Interviewer: What is the target?

Designer: It is a KTSC domain-containing protein from Alkalicoccus, or possibly one domain of it. The site combines a helical surface with neighboring strands and loops, and a 78-residue minibinder meets it mainly through its first helix.

Interviewer: Here is the target sequence: MEWTNLHSGKFQRIGYDAEIKQLHVKLHDGRYIIFYEVRESDYVGMFSSSNMNDYFDTNIRGRFPEEEVYSRSSENEA

And here is the starting binder: SDEDKANRLIQLIKALKRVIEEEIGYDFEEVMKTYKKVENKYQDAIKSGFPEDIIEEILKLIRELLALIEKAAAELRQ

Co-folded model of the target and the binder:
Amino acid sequence: MEWTNLHSGKFQRIGYDAEIKQLHVKLHDGRYIIFYEVRESDYVGMFSSSNMNDYFDTNIRGRFPEEEVYSRSSENEA
Amino acid sequence: SDEDKANRLIQLIKALKRVIEEEIGYDFEEVMKTYKKVENKYQDAIKSGFPEDIIEEILKLIRELLALIEKAAAELRQ
Repeated sequence: MEWTNLHSGKFQRIGYDAEIKQLHVKLHDGRYIIFYEVRESDYVGMFSSSNMNDYFDTNIRGRFPEEEVYSRSSENEA
Repeated sequence: SDEDKANRLIQLIKALKRVIEEEIGYDFEEVMKTYKKVENKYQDAIKSGFPEDIIEEILKLIRELLALIEKAAAELRQ
């Protein structure tokens, strides 16, 4: 899986694994979200669009199964 | 930033190459539309004065992508 580091916008790092069709998104606010069943052509749109944040919110969020990954944190105390 | 723009263009080219190489049932017209965006982004990078080594890396990737597109186009004609 290859990661792309970004400084502007809401994305800190974006990773895509074409063999298992997983998109990994790490946001600057600390959230880490995995999207499942993402084809490479869906991933292409994030980089080809004029506004990556808008593309993601419109075409990725809510259109693929997703799971937020929690860091080791206070959730283990609950 | 110029670093973010370079990273996004590099990933766009790599992802588009993978669509052509590996995605079953991809839309060749969308590939061509996206390739035109790659060309425009490359010209913008030149006008913006990106470092020469970055421009050369992007050009190498564009040449590889164009070769894949030409092969795919020939295969569609049979």

How are mutants judged?

Designer: Each is compared with the parent, the best design so far, and replaces it only by ranking better. All structures and changes in binding are computed, with no measurement to confirm them.

Interviewer: What happens with K14F on the binder?

Designer: K14, in helix 1, forms a salt bridge with target E2. The mutant ranks worse and cannot be placed reliably on the target, so its contacts are unknown. Losing the charge pair is a plausible cause.

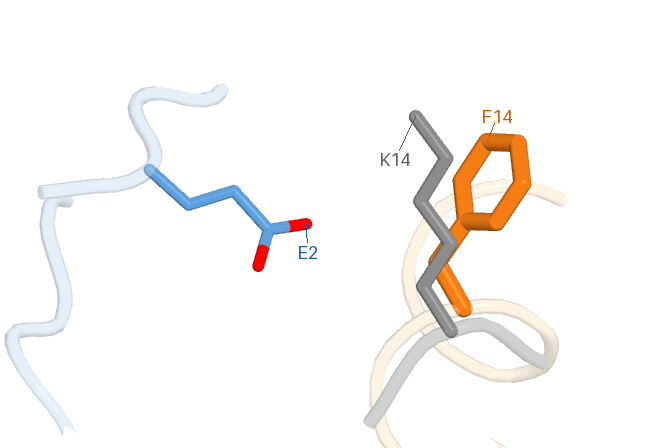
K14F is shown near target E2, with the old side chain gray, the new one orange and the target blue. In every panel, a dashed line is a polar contact in that particular model; only those that persist from model to model count as bonds in the text.

Interviewer: And I58T?

Designer: I58 sits in helix 3, without lasting target contact. Computed binding is essentially unchanged. Threonine makes no regular contact either, which probably explains the indifference.

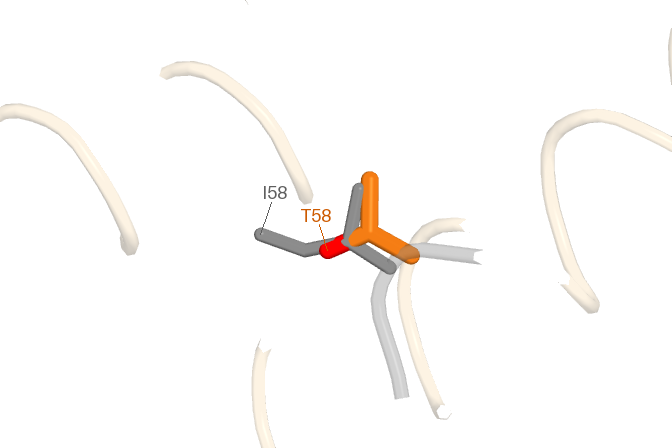
I58T is shown with no target residue close enough to draw.

Interviewer: What about R18Y?

Designer: R18, in helix 1, lies against target E40 and forms a salt bridge with it. Tyrosine is predicted to diminish binding. No dependable arrangement emerges, but its rigid, bulky ring may fit this spot poorly.

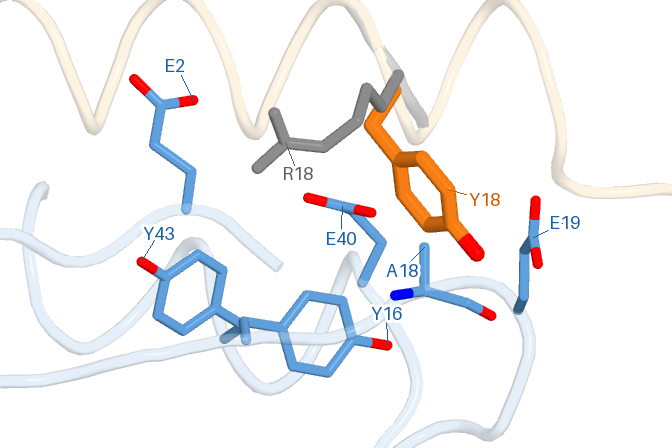
R18Y is overlaid on the parent's pose near target E2, Y16, E40 and Y43.

Interviewer: How does D4N fare?

Designer: D4, early in helix 1, touches target L6 and H7 and hydrogen-bonds to both backbone and side chains of H7 and S8. Computed binding goes down sharply, leaving the pose uncertain. Asparagine is similar in size but swaps an acceptor oxygen for a donor group and loses the charge, so this target loop probably favors a carboxylate.

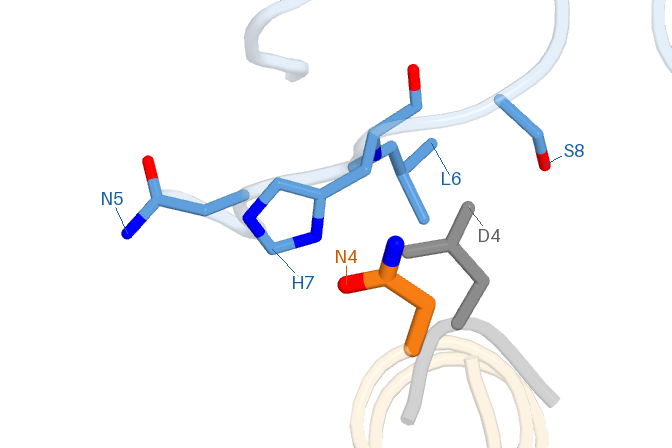
D4N is overlaid on the parent's pose beside target N5, L6, H7 and S8.

Interviewer: Take R8K, L12F and E22T together.

Designer: All are in helix 1. R8 rests against target L6, F47 and M52, L12 meets target F47 and S48, and E22 has no regular partner. The mutant comes out behind in the prediction, with no trustworthy placement. A shorter lysine or larger phenylalanine might disturb the fit around F47, but the effects cannot be separated.

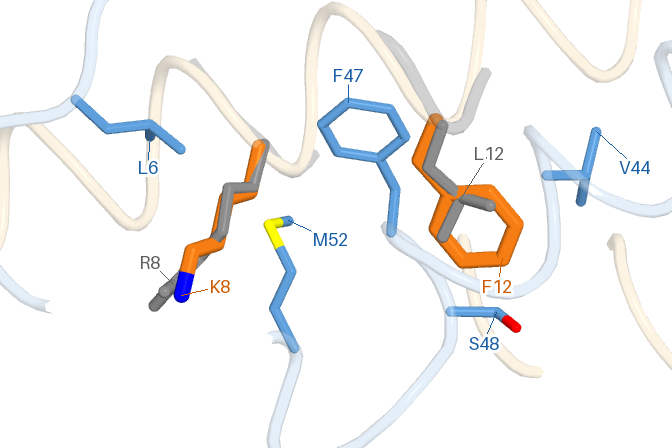
R8K and L12F are shown with target L6, F47, S48 and M52.

Interviewer: What of D4A, R8L and K41M?

Designer: D4 hydrogen-bonds to the target's H7 and S8, R8 covers its L6, F47 and M52, and K41, in helix 2, touches its S48. The combination is computed to be unfavorable, and its contacts are unresolved. Alanine cannot make aspartate's hydrogen bonds, though any of the mutations could contribute.

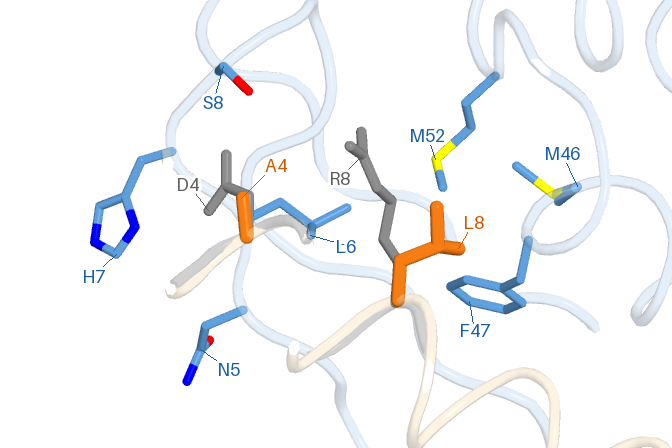
R8L and D4A are overlaid on the parent's pose near target H7, S8, F47 and M52.

Interviewer: And Q43E with E52K?

Designer: These positions, in helices 2 and 3, have no persistent target contacts. The mutant ranks about level, so the parent stays. Neither new residue engages the target, and binder E23 loses a hydrogen bond to the backbone of target E40, apparently at little cost.

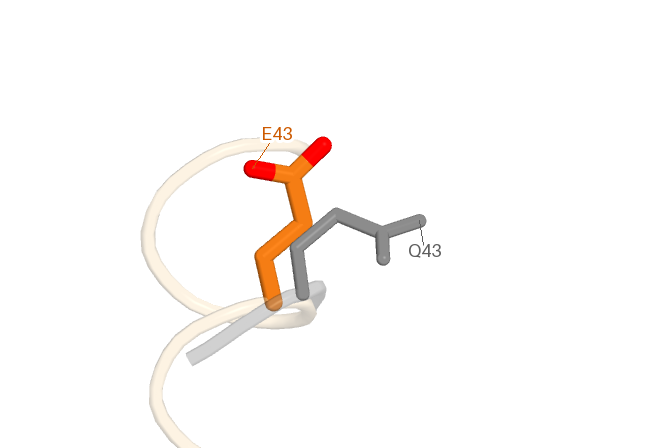
Q43E is shown with no target residue within drawing distance.

Interviewer: What do N7Y and K14Y do?

Designer: In helix 1, N7 hydrogen-bonds to the backbone of target N5, while K14 pairs with target E2. The mutant ranks far worse and has no convincing pose. The rings may sacrifice both polar interactions, consistent with K14F, although neither is tested alone.

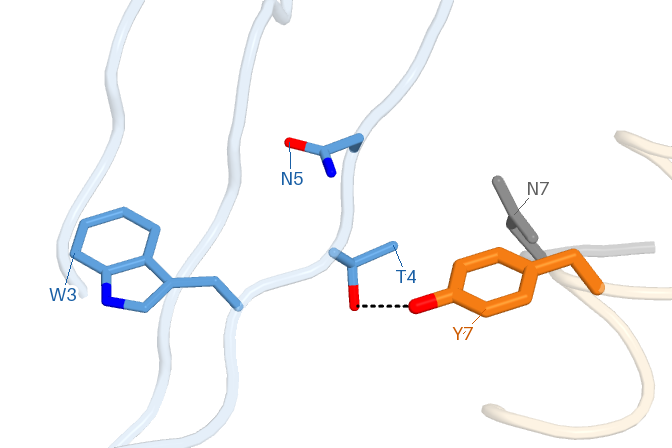
N7Y is shown beside target W3, T4 and N5.

Interviewer: How about Q11N?

Designer: Q11, midway along helix 1, hydrogen-bonds to target E2 and nestles against T4 and F47. The mutation is predicted to diminish binding greatly. The geometry is uncertain, but asparagine keeps the amide on a chain one carbon shorter, suggesting that reach matters.

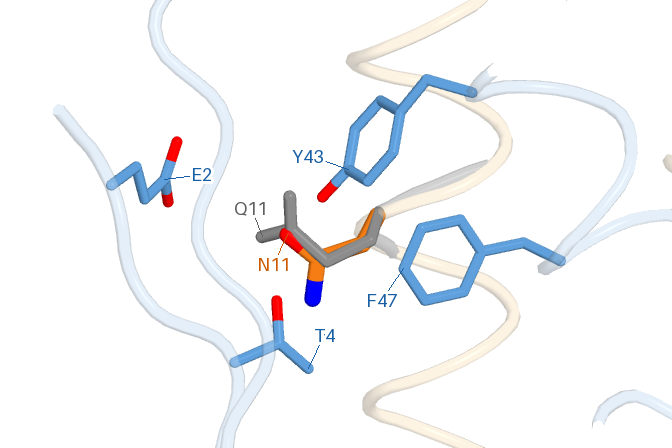
Q11N is overlaid on the parent's pose among target E2, T4, Y43 and F47.

Interviewer: Consider L12M, A15R and R18Q.

Designer: Along helix 1, L12 contacts target F47 and S48, A15 touches target Y43, and R18 pairs with target E40. This mutant comes out far behind in the prediction and lacks a reliable pose. Arginine may be too large for alanine's space, though the other mutations could share the blame.

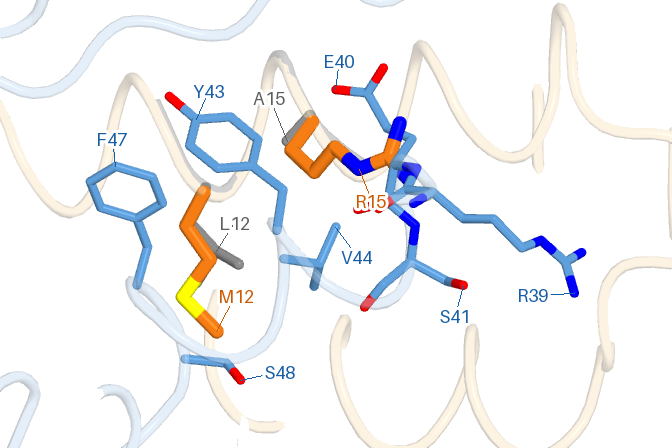
A15R and L12M are overlaid on the parent's pose near target E40, Y43, V44 and F47.

Interviewer: What does T34N change?

Designer: T34, in helix 2, only grazes target V44 and S48. Computed binding holds about steady, and the mutation is not kept. Asparagine settles against V44 and hydrogen-bonds to S48, while binder L16 also reaches V44. These added contacts do not explain the flat result.

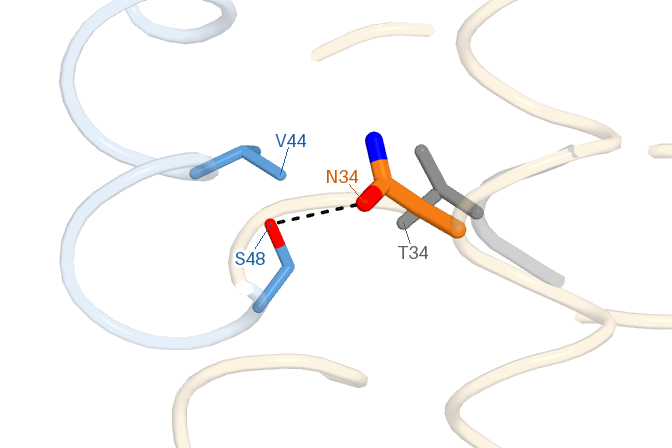
T34N is shown with target V44 and S48.

Interviewer: And V19M, E22R and L65A?

Designer: V19, in helix 1, touches target E40 and S41. Neither E22 nor L65, in helix 3, has a consistent target partner. The mutant ranks better and becomes the parent. M19 keeps valine's partners, R22 brushes target A18, and A65 stays out of the interface. Binder Q11 gains hydrogen bonds to target T4 and Y43. Flexible methionine may fit better, or arginine may suit the acidic surroundings, but no single mutation can take the credit.

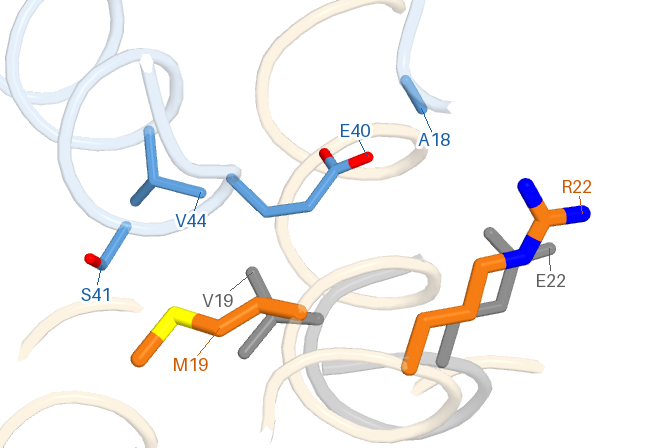
V19M and E22R are shown with target A18, E40, S41 and V44.

Interviewer: What happens with Q11R?

Designer: Q11 now hydrogen-bonds to target T4 and Y43 and lies against T4 and F47. Arginine is computed to be strongly unfavorable, with no credible placement. Together with Q11N, this suggests a snug site suited to glutamine's length and neutral amide.

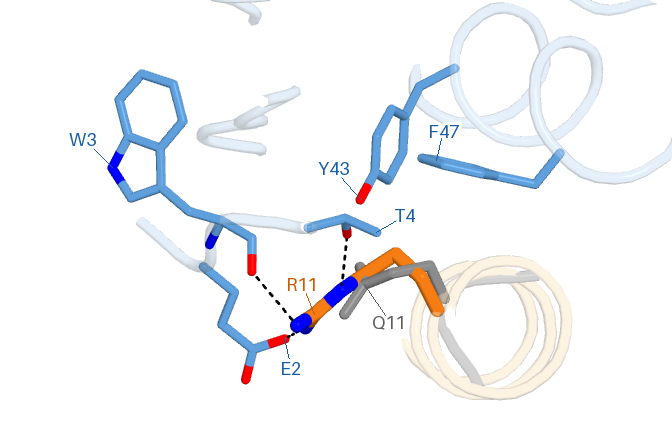
Q11R is shown among target E2, T4, Y43 and F47.

Interviewer: What about A15S?

Designer: In this parent, A15 sits against target Y43 and V44. Computed binding goes up, and serine is carried forward. It keeps both contacts and hydrogen-bonds to target E40, although binder Q11 loses its bond to Y43. The hydroxyl probably adds a polar partner without much crowding.

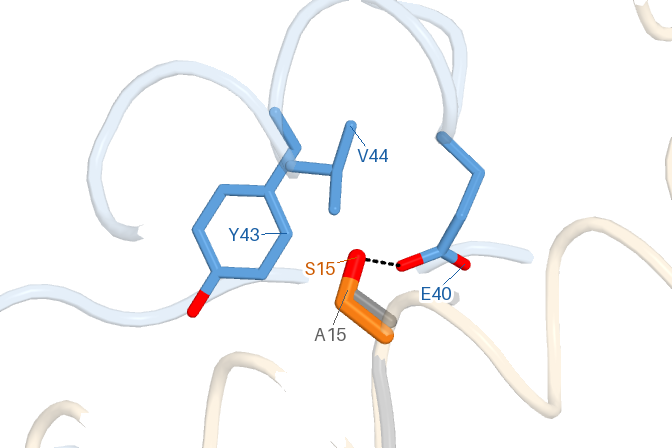
A15S is shown with target E40, Y43 and V44.

Interviewer: How does R8E fare?

Designer: R8 stretches over target L6, F47 and M52. The mutant ranks far worse, and its contacts cannot be assigned. Glutamate offers less hydrocarbon and probably puts a negative charge too near this hydrophobic patch.

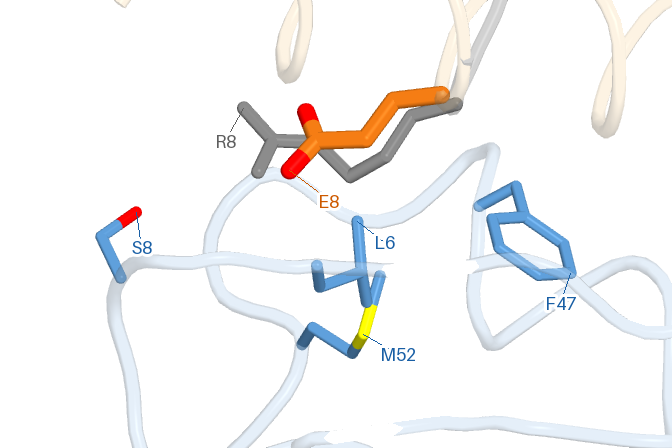
R8E is overlaid on the parent's pose near target L6, S8, F47 and M52.

Interviewer: And E30L?

Designer: E30, in helix 2, makes only glancing contact with target S41 and V44. The mutation is predicted to boost binding and joins the parent. Leucine rests against S41, and a nonpolar side chain likely costs less to shield from water than a carboxylate.

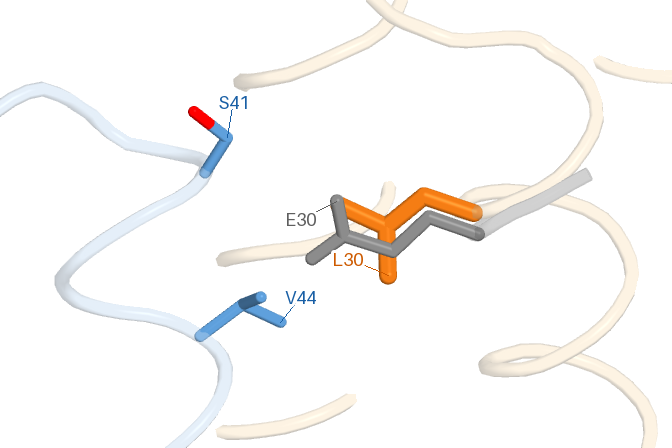
E30L is shown beside target S41 and V44.

Interviewer: What of E3P with R18L?

Designer: E3, in the loop before helix 1, touches target H7. R18 now forms salt bridges with target E2 and E40. The pair comes out ahead in the prediction and is kept. P3 still touches H7, while L18 meets target Y16. Elsewhere, binder R8 loses contact with target F47, binder S15 loses its hydrogen bond to E40, and binder E23 approaches E40 despite their like charges. Leucine against an aromatic ring, or proline steadying the helix start, may outweigh these costs, but their contributions are not isolated.

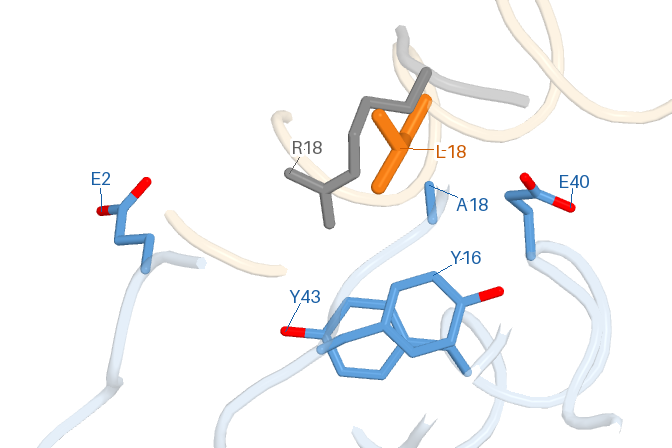
R18L is shown with target E2, Y16, E40 and Y43.

Interviewer: Which design is best overall?

Designer: The one carrying E3P, A15S, R18L, V19M, E22R, E30L and L65A. It ranks far better than the start, and its interface is predicted with confidence.

Its sequence is: SDPDKANRLIQLIKSLKLMIEREIGYDFELVMKTYKKVENKYQDAIKSGFPEDIIEEILKLIREALALIEKAAAELRQ

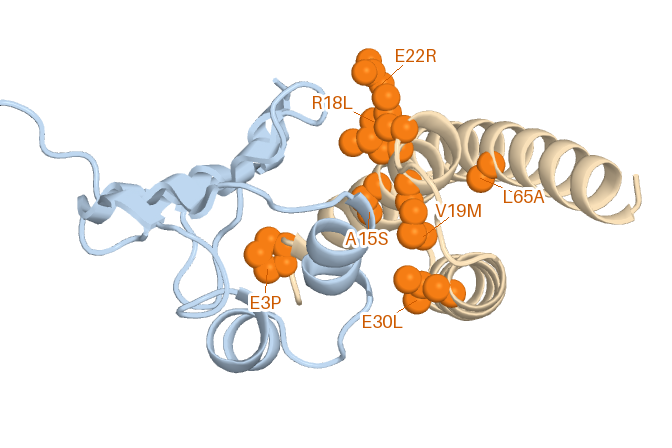
The final complex shows the target in pale blue and the binder in pale orange, with changed side chains as orange spheres.

Interviewer: So what does this target want from a binder?

Designer: The predictions favor a helix with precisely sized polar groups: aspartate at binder position 4 for the target's H7 and S8 loop, and glutamine at 11 for its T4 and F47. They also favor arginine at 8 beside target M52, lysine at 14 opposite target E2, and a small serine at 15 against target Y43 and V44. On helix 2, leucine is preferred to glutamate at 30.

Other preferences rest on combined mutations: asparagine at 7 for the backbone of target N5, leucine at 12 for target F47, leucine at 18 for target Y16, methionine at 19 for target S41 and V44, and arginine at 22, which ends up paired with target E19. Binder E23 and K37 hydrogen-bond to the target backbone, but are never varied.

The predictions argue against aromatic rings at 14 or 18, negative charge at 8, and even conservative swaps at 4 and 11. Mutating only positions away from the interface makes little computed difference.